A binder for this site on the cyclic diguanosine monophosphate-binding protein from Kangiella has to meet two kinds of chemistry at once. A helix and a nearby loop present leucine, methionine and aromatic side chains that favor burial, mixed in with polar and charged groups that give up their water reluctantly.

The target sequence: MNSERRQFTRVPISAKALIEHNGKQHTAKVVDISLNGAHLRTEVSLKKDSNIQLQIIFDELSPPIHMLAKVVYHKDQDYGVECQEIDLDSMLHLRSMLTLYNNDPETIHQESQALWERNTQGSD

The starting design, a helical minibinder of 82 residues: QLSALELLEAMEDFYYDNRDKMSPEDLKEMEEFMDEFRRKMRELPAEAGDDSNEMMKKMKKELYEKFEEDFEKLREKILADQ

Folding the sequences together gives this model.
């Protein structure tokens, strides 16, 4: 029940994103990102509470980060999206990208571990 | 050949899996190595723009290859110290 006080570090990262919406791909720019979501800038019109398939691309040499995300707010061409589903490989790549640009990588790793513990009841 | 994200993943995985077994000197060396990689990567522009600079891509690839080689040597040294 106490899960909603968790804060996820937002890291300003200049990266490209591709949004799949209504069967079409659109470009977006990432303004900042965390383990739980992102701030995107795009010309495509997205409705609040809709789901989008998101690919975050760090560079051509890196695998893309795949995420199902929900639009939780927007203003003009700026959209806040919240991660709904992310596969393990993408989560690890996302964590790596965050620790690459954050001055406190230990905090990012702690946030990642808190997510794992929340999803597992592993005794010990 | 690992990408920058995959290389950092490998370094961090090794660090967190082994930090309880490392000497203070090995810990410091490993932490400084990862910090140097982060600093070098921050000095290079991300590909937020559409301008594909082939020189920049080549520089990034050479940088990743050098760090990957140096990481393998450092990893072997640390494991041998245990």
């Amino acid at each position: 029940m106490n899960s909603e006080r968790r804060q996820f570090t937002r890291v300003p990262i200049s990266a490209k994103a591709l949004i799949e919406h209504n069967g079409k791909q659109h470009t977006a720019k990432v303004v900042d990102i965390s383990l739980n979501g992102a701030h995107l800038r795009t010309e495509v019109s997205l409705k609040k509470d809709s789901n989008i398939q998101l690919q975050i691309i760090f560079d051509e040499l890196s695998p893309p980060i795949h995420m199902l995300a929900k639009v939780v707010y927007h203003k003009d061409q700026d959209y806040g999206v919240e991660c709904q589903e992310i596969d393990l490989d993408s989560m690890l790549h996302l964590r790596s990208m965050l620790t690459l640009y954050n001055n406190d990588p230990e905090t990012i790793h702690q946030e990642s571990q808190a997510l794992w513990e929340r999803n597992t009841q592993g005794s010990d | 050949q690992l990408s920058a994200l995959e290389l950092l993943e490998a370094m961090e995985d090794f660090y967190y899996d082994n930090r309880d077994k490392m000497s203070p000197e090995d810990l410091k060396e490993m932490e400084e190595f990862m910090d140097e990689f982060r600093r070098k990567m921050r000095e290079l522009p991300a590909e937020a723009g559409d301008d594909s600079n082939e020189m920049m891509k080549k520089m990034k690839k050479e940088l990743y290859e050098k760090f990957e080689e140096d990481f393998e040597k450092l990893r072997e040294k640390i494991l041998a110290d245990q």

Nothing was tested at the bench, so every structure and every effect on binding here is a model's prediction. A script chose the changes and made each on the parent, meaning the best design up to that point.

The first trial was D50E, in a binder loop where the aspartate had no lasting contact with the target. Predicted affinity was essentially unchanged. The glutamate found no steady partner either, so its extra methylene apparently had nothing to contribute.

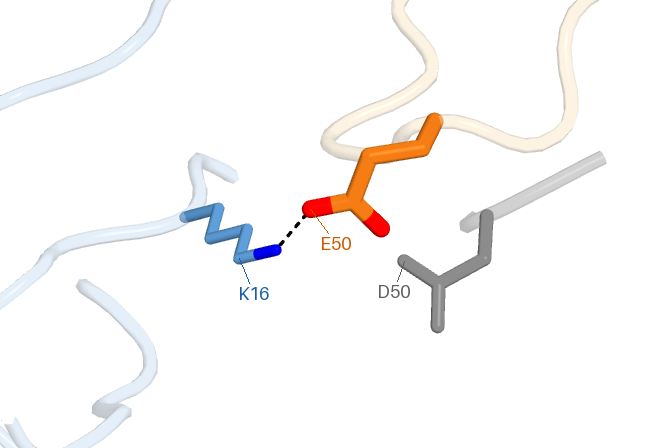
D50E near the target's K16, with the old binder laid onto the new pose and, as in all close-ups, the old side chain gray, the new one orange and target residues blue. Here and below, any dashes link polar atoms that lie close in one sampled model; some don't hold up in repeat predictions, and the text doesn't count them.

Trial 2 made E9T in the binder's first helix. The glutamate had lain against the target's L92, H93 and S96, hydrogen bonding to H93. The variant was predicted to bind far better, and it became the parent. Threonine stayed against L92 and H93 and formed a hydrogen bond to S96. Nearby, the binder's L8 gained contact with S96, and its E12 gained a salt bridge to R95 and a hydrogen bond to S96, although a few other contacts were lost, including L5's backbone hydrogen bond to S96. A short, neutral side chain probably costs less to bury than a carboxylate, and it may have let the neighboring residues settle against the target helix.

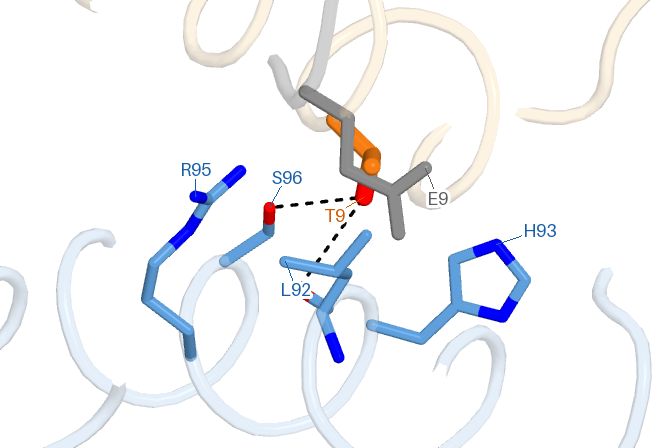
E9T with the target's L92, H93, R95 and S96.

Next came L5D, replacing a leucine nestled among the target's F58, S62, S96 and M97. Predicted affinity was far lower, and the change was dropped. The model could no longer place the binder with confidence, so no new contacts can be described. Most likely, aspartate removed a nonpolar anchor and brought a charge to a spot where phenylalanine and methionine could do little to stabilize it.

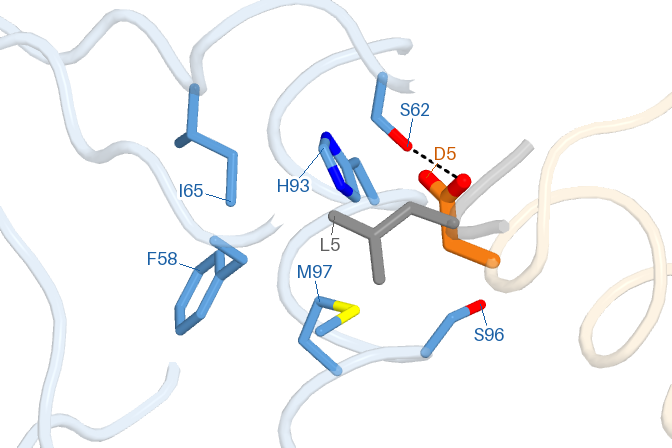
L5D with the target's F58, S62, I65, H93, S96 and M97.

In trial 4, A4P altered an alanine that only grazed the target's S62. The predicted effect was neutral, and the parent stayed. Proline made a similarly faint contact with the target's D59. It was probably tolerated because it sat at the start of the helix, where the backbone NH it lacks is not needed for a helical hydrogen bond.

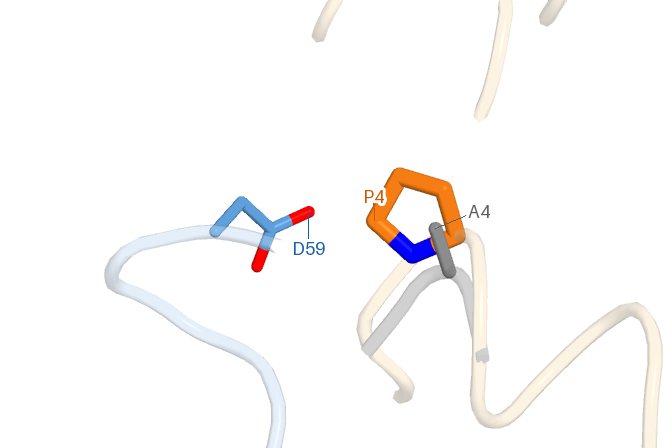
A4P beside the target's D59.

Trial 5 applied D50E to the parent carrying T9, with the loop aspartate still free of steady target contacts. The variant was expected to bind about as well as the parent and was not kept. E50 again had no partner. A hydrogen bond appeared between the binder's S3 and the target's S62, without evident benefit.

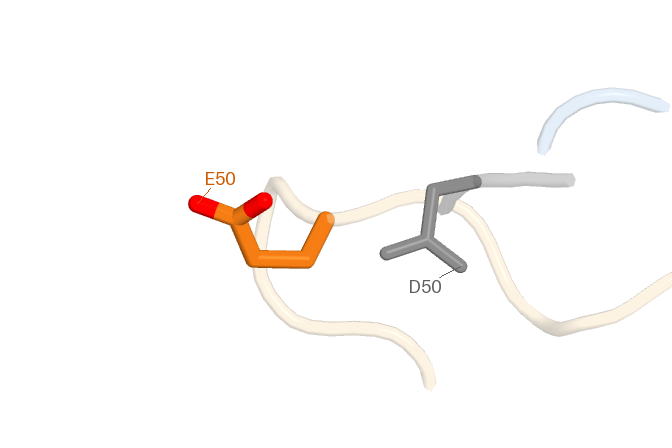
D50E, with the old binder laid onto the new pose and no target residue close enough to draw.

T9P then replaced the threonine that touched the target's L92 and H93 and hydrogen bonded to S96. This was expected to be a far weaker binder, and threonine was retained. No reliable binding arrangement emerged. Proline has no hydroxyl to offer S96, and this far into a helix it also interrupts backbone hydrogen bonding, so it plausibly distorted the segment that meets the target.

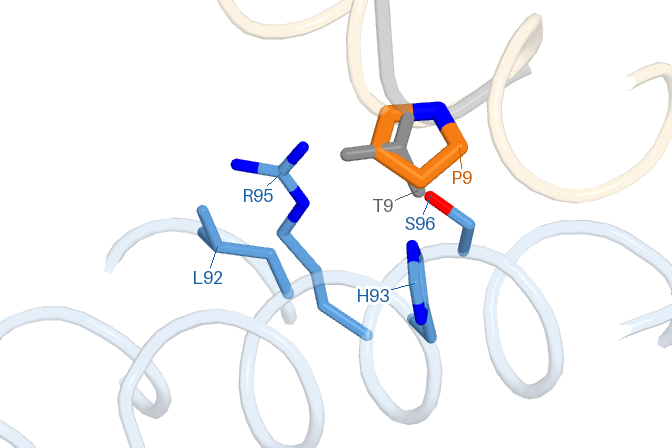
T9P laid onto the earlier design's pose, with the target's L92, H93, R95 and S96.

Trial 7, L8V, shortened a leucine that rested against the target's S96 and L100. It was predicted to bind worse and was discarded. Valine still reached S96 but not L100. Some hydrogen bonds formed elsewhere, while the binder's L5 and E12 lost interactions with S96 and its T9 lost contact with H93. Leucine's shape may suit both this space and the fit of its neighbors, and valine is also less comfortable in a helix.

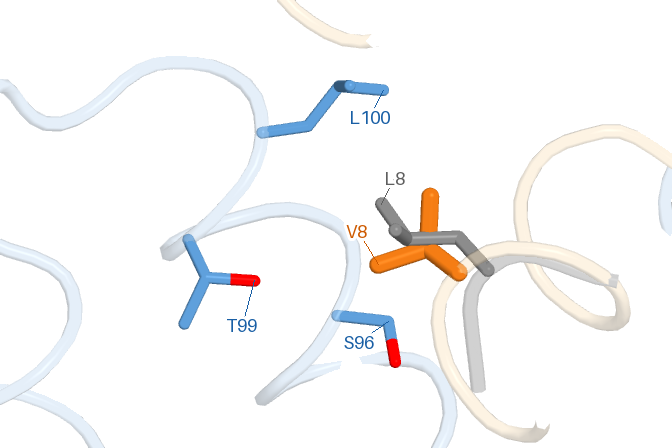
L8V with the target's S96, T99 and L100.

With E12V, the change fell on a glutamate that formed a salt bridge with the target's R95 and hydrogen bonds with S96 and T99. The predicted effect was strongly negative, so E12 stayed. Valine merely touched T99, and the binder's T9 came away from L92 and H93. The likely cost was the polar network, since a hydrocarbon side chain can neither pair with arginine's charge nor accept hydrogen bonds from hydroxyls.

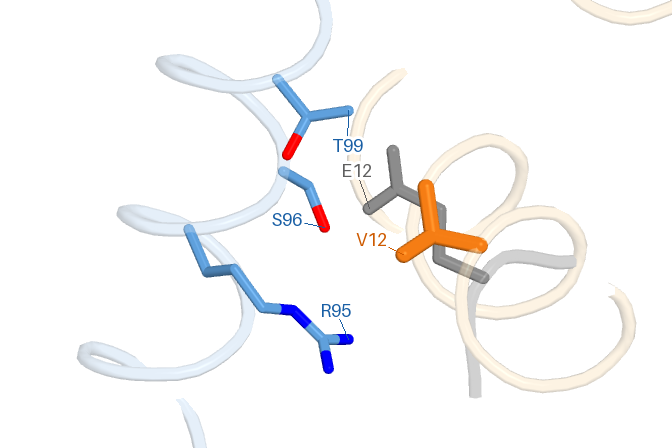
E12V with the target's R95, S96 and T99.

Trial 9 tried L8Y on the leucine lying against the target's S96 and L100. Predicted affinity was lower, and the parent was kept. Tyrosine held both contacts and added T99, but the binder's T9 lost its contacts with L92 and H93. The ring may have wedged the helices apart. Both the smaller and the larger replacement disturbed T9, which suggests that a good fit at position 8 matters more than the amount of surface touched.

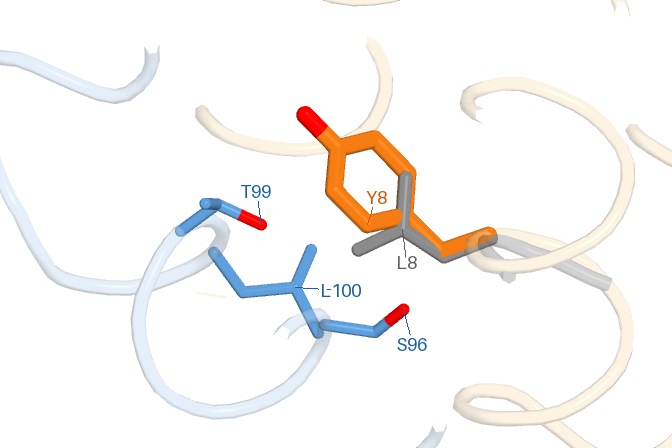
L8Y with the target's S96, T99 and L100.

On the binder's third helix, K57R replaced a lysine that was salt bridged to the target's E60. Predicted binding hardly moved, and the change was not adopted. Arginine kept the bridge and also reached the target's L61, but one positive side chain seemed to serve as well as the other.

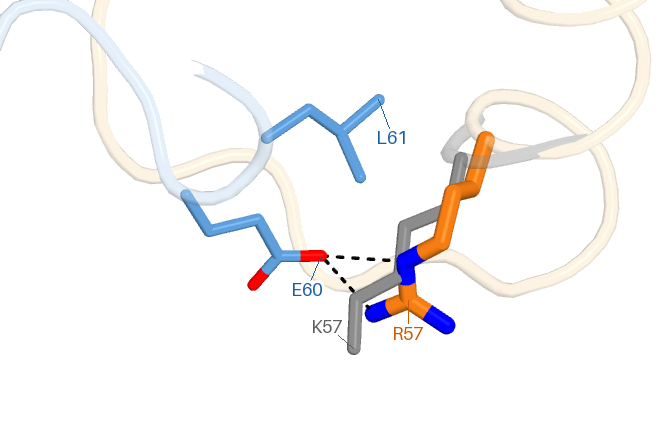
K57R with the target's E60 and L61.

Trial 11 was A46M, at a binder loop alanine that just brushed the target's F58. It was expected neither to help nor to hurt, so alanine remained. Methionine did make fuller contact with F58. Perhaps the cost of ordering a flexible side chain on a loop offset that gain, though the contacts alone do not say.

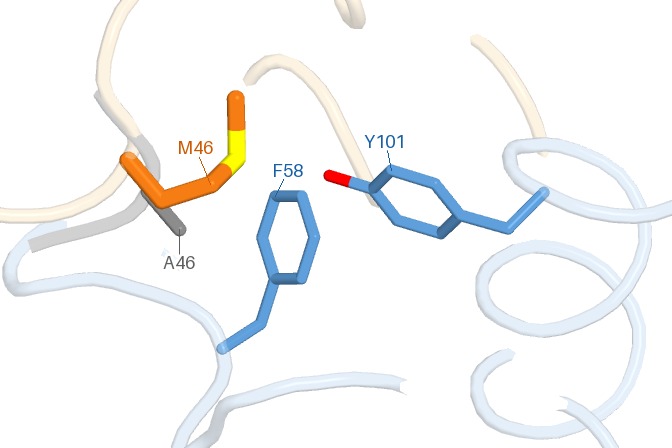
A46M with the target's F58 and Y101.

D13N, back on the first helix, altered an aspartate that formed a salt bridge with the target's R95. Predicted affinity was higher, and this variant became the parent, carrying T9 and N13 forward. Asparagine kept hold of R95 through a hydrogen bond. Because the binder's E12 already paired with that arginine, a neutral amide may have preserved a useful contact while easing repulsion between adjacent carboxylates.

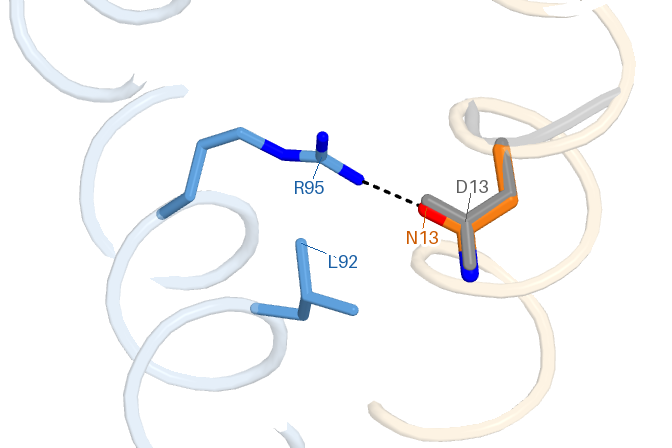
D13N with the target's L92 and R95.

In trial 13, M41W enlarged a methionine on the binder's second helix that touched the target's F58 and L100. The variant was predicted to bind about equally well and was set aside. Tryptophan kept L100 and traded F58 for Y101, while the binder's R38 and R42 gained hydrogen bonds to T99. Exchanging one aromatic neighbor for another apparently left the balance even.

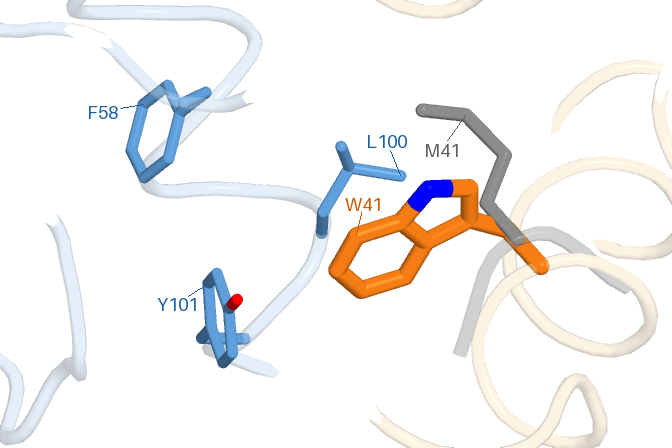
M41W with the target's F58, L100 and Y101.

K57N took the charge off the lysine paired with the target's E60. Predicted affinity held level, and the parent stood. Asparagine scarcely reached E60, suggesting that the salt bridge had been worth little, as is common for ion pairs exposed to water.

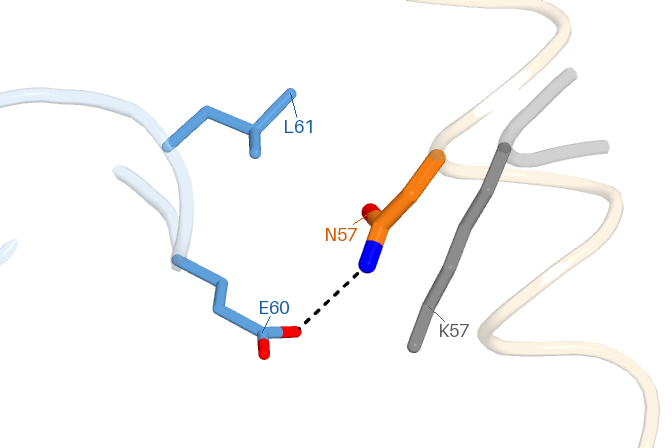
K57N with the target's E60 and L61.

Trial 15 made R42V. This second-helix arginine had lain along the target's L100 and Y101 and hydrogen bonded to the backbone of L100. The change was expected to hurt badly and was rejected. The binder shifted to a different pose, with valine against the target's H93, S96 and M97. Arginine's long stem and polar tip had probably helped fix the binder's position, a job that valine has neither the reach nor the hydrogen bond donors to do.

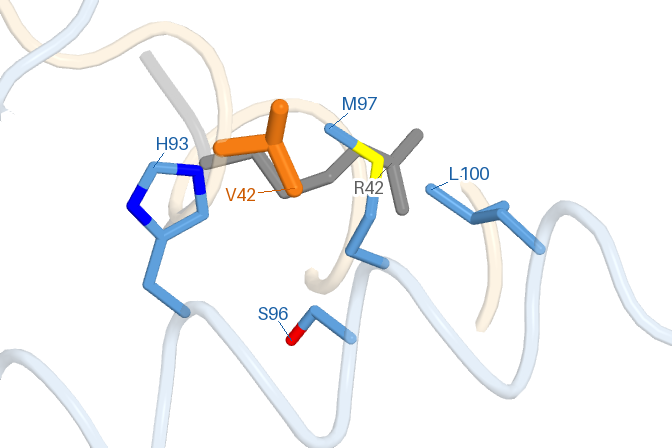
R42V, with the old binder laid onto the new pose, and the target's H93, S96, M97 and L100.

K57E reversed the charge of the lysine that bridged to the target's E60. The predicted effect was negligible, and lysine stayed. Glutamate made no lasting target contact, presumably because it could avoid E60 by facing the solvent. Positive, neutral and negative side chains had all fared alike here.

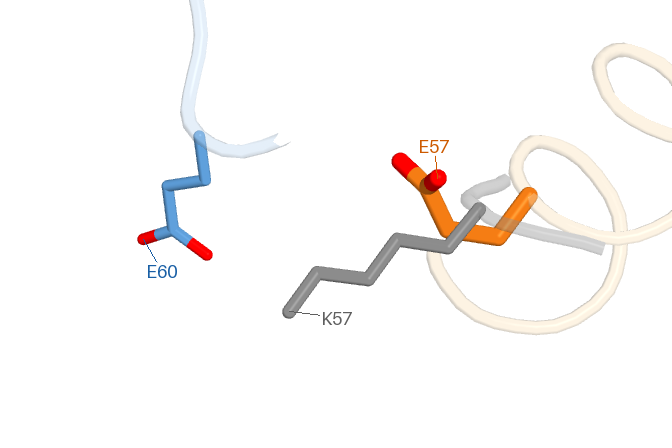
K57E near the target's E60.

The best design overall was E9T+D13N, which had a confidently modelled interface and was predicted to bind far better than the starting design.

Its sequence: QLSALELLTAMENFYYDNRDKMSPEDLKEMEEFMDEFRRKMRELPAEAGDDSNEMMKKMKKELYEKFEEDFEKLREKILADQ

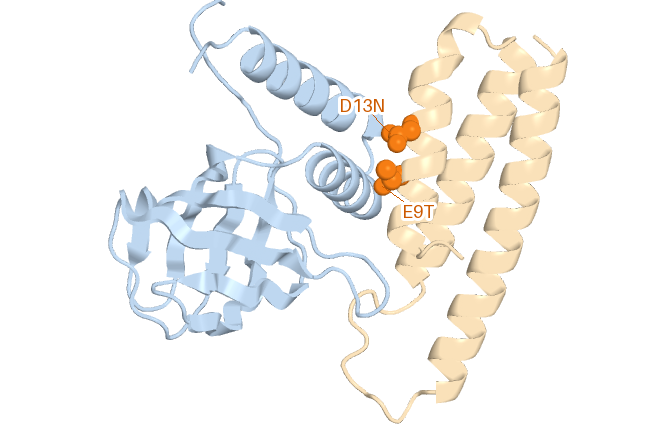
The whole final complex, with the target pale blue, the binder pale orange and the side chains that differ from the start shown as orange spheres.

For this target, the predictions favor a binder whose first helix fits closely against the target's helix from L92 to L100. That means a hydrophobic anchor at binder position 5, against F58 and M97, and leucine in preference to valine or tyrosine at 8. The favored polar residues are a small, neutral threonine at 9 for S96, a glutamate at 12 for R95, S96 and T99, and a neutral amide at 13 beside R95. On the second helix, arginine at 42 is favored for reaching L100's backbone and lying along Y101.

The predictions argue against a charge at 5, proline or glutamate at 9, a second acid at 13, and valine in place of the polar side chains at 12 and 42. Binder positions 4, 41, 46, 50 and 57 accepted the changes tried, but offered no clear gain in predicted affinity.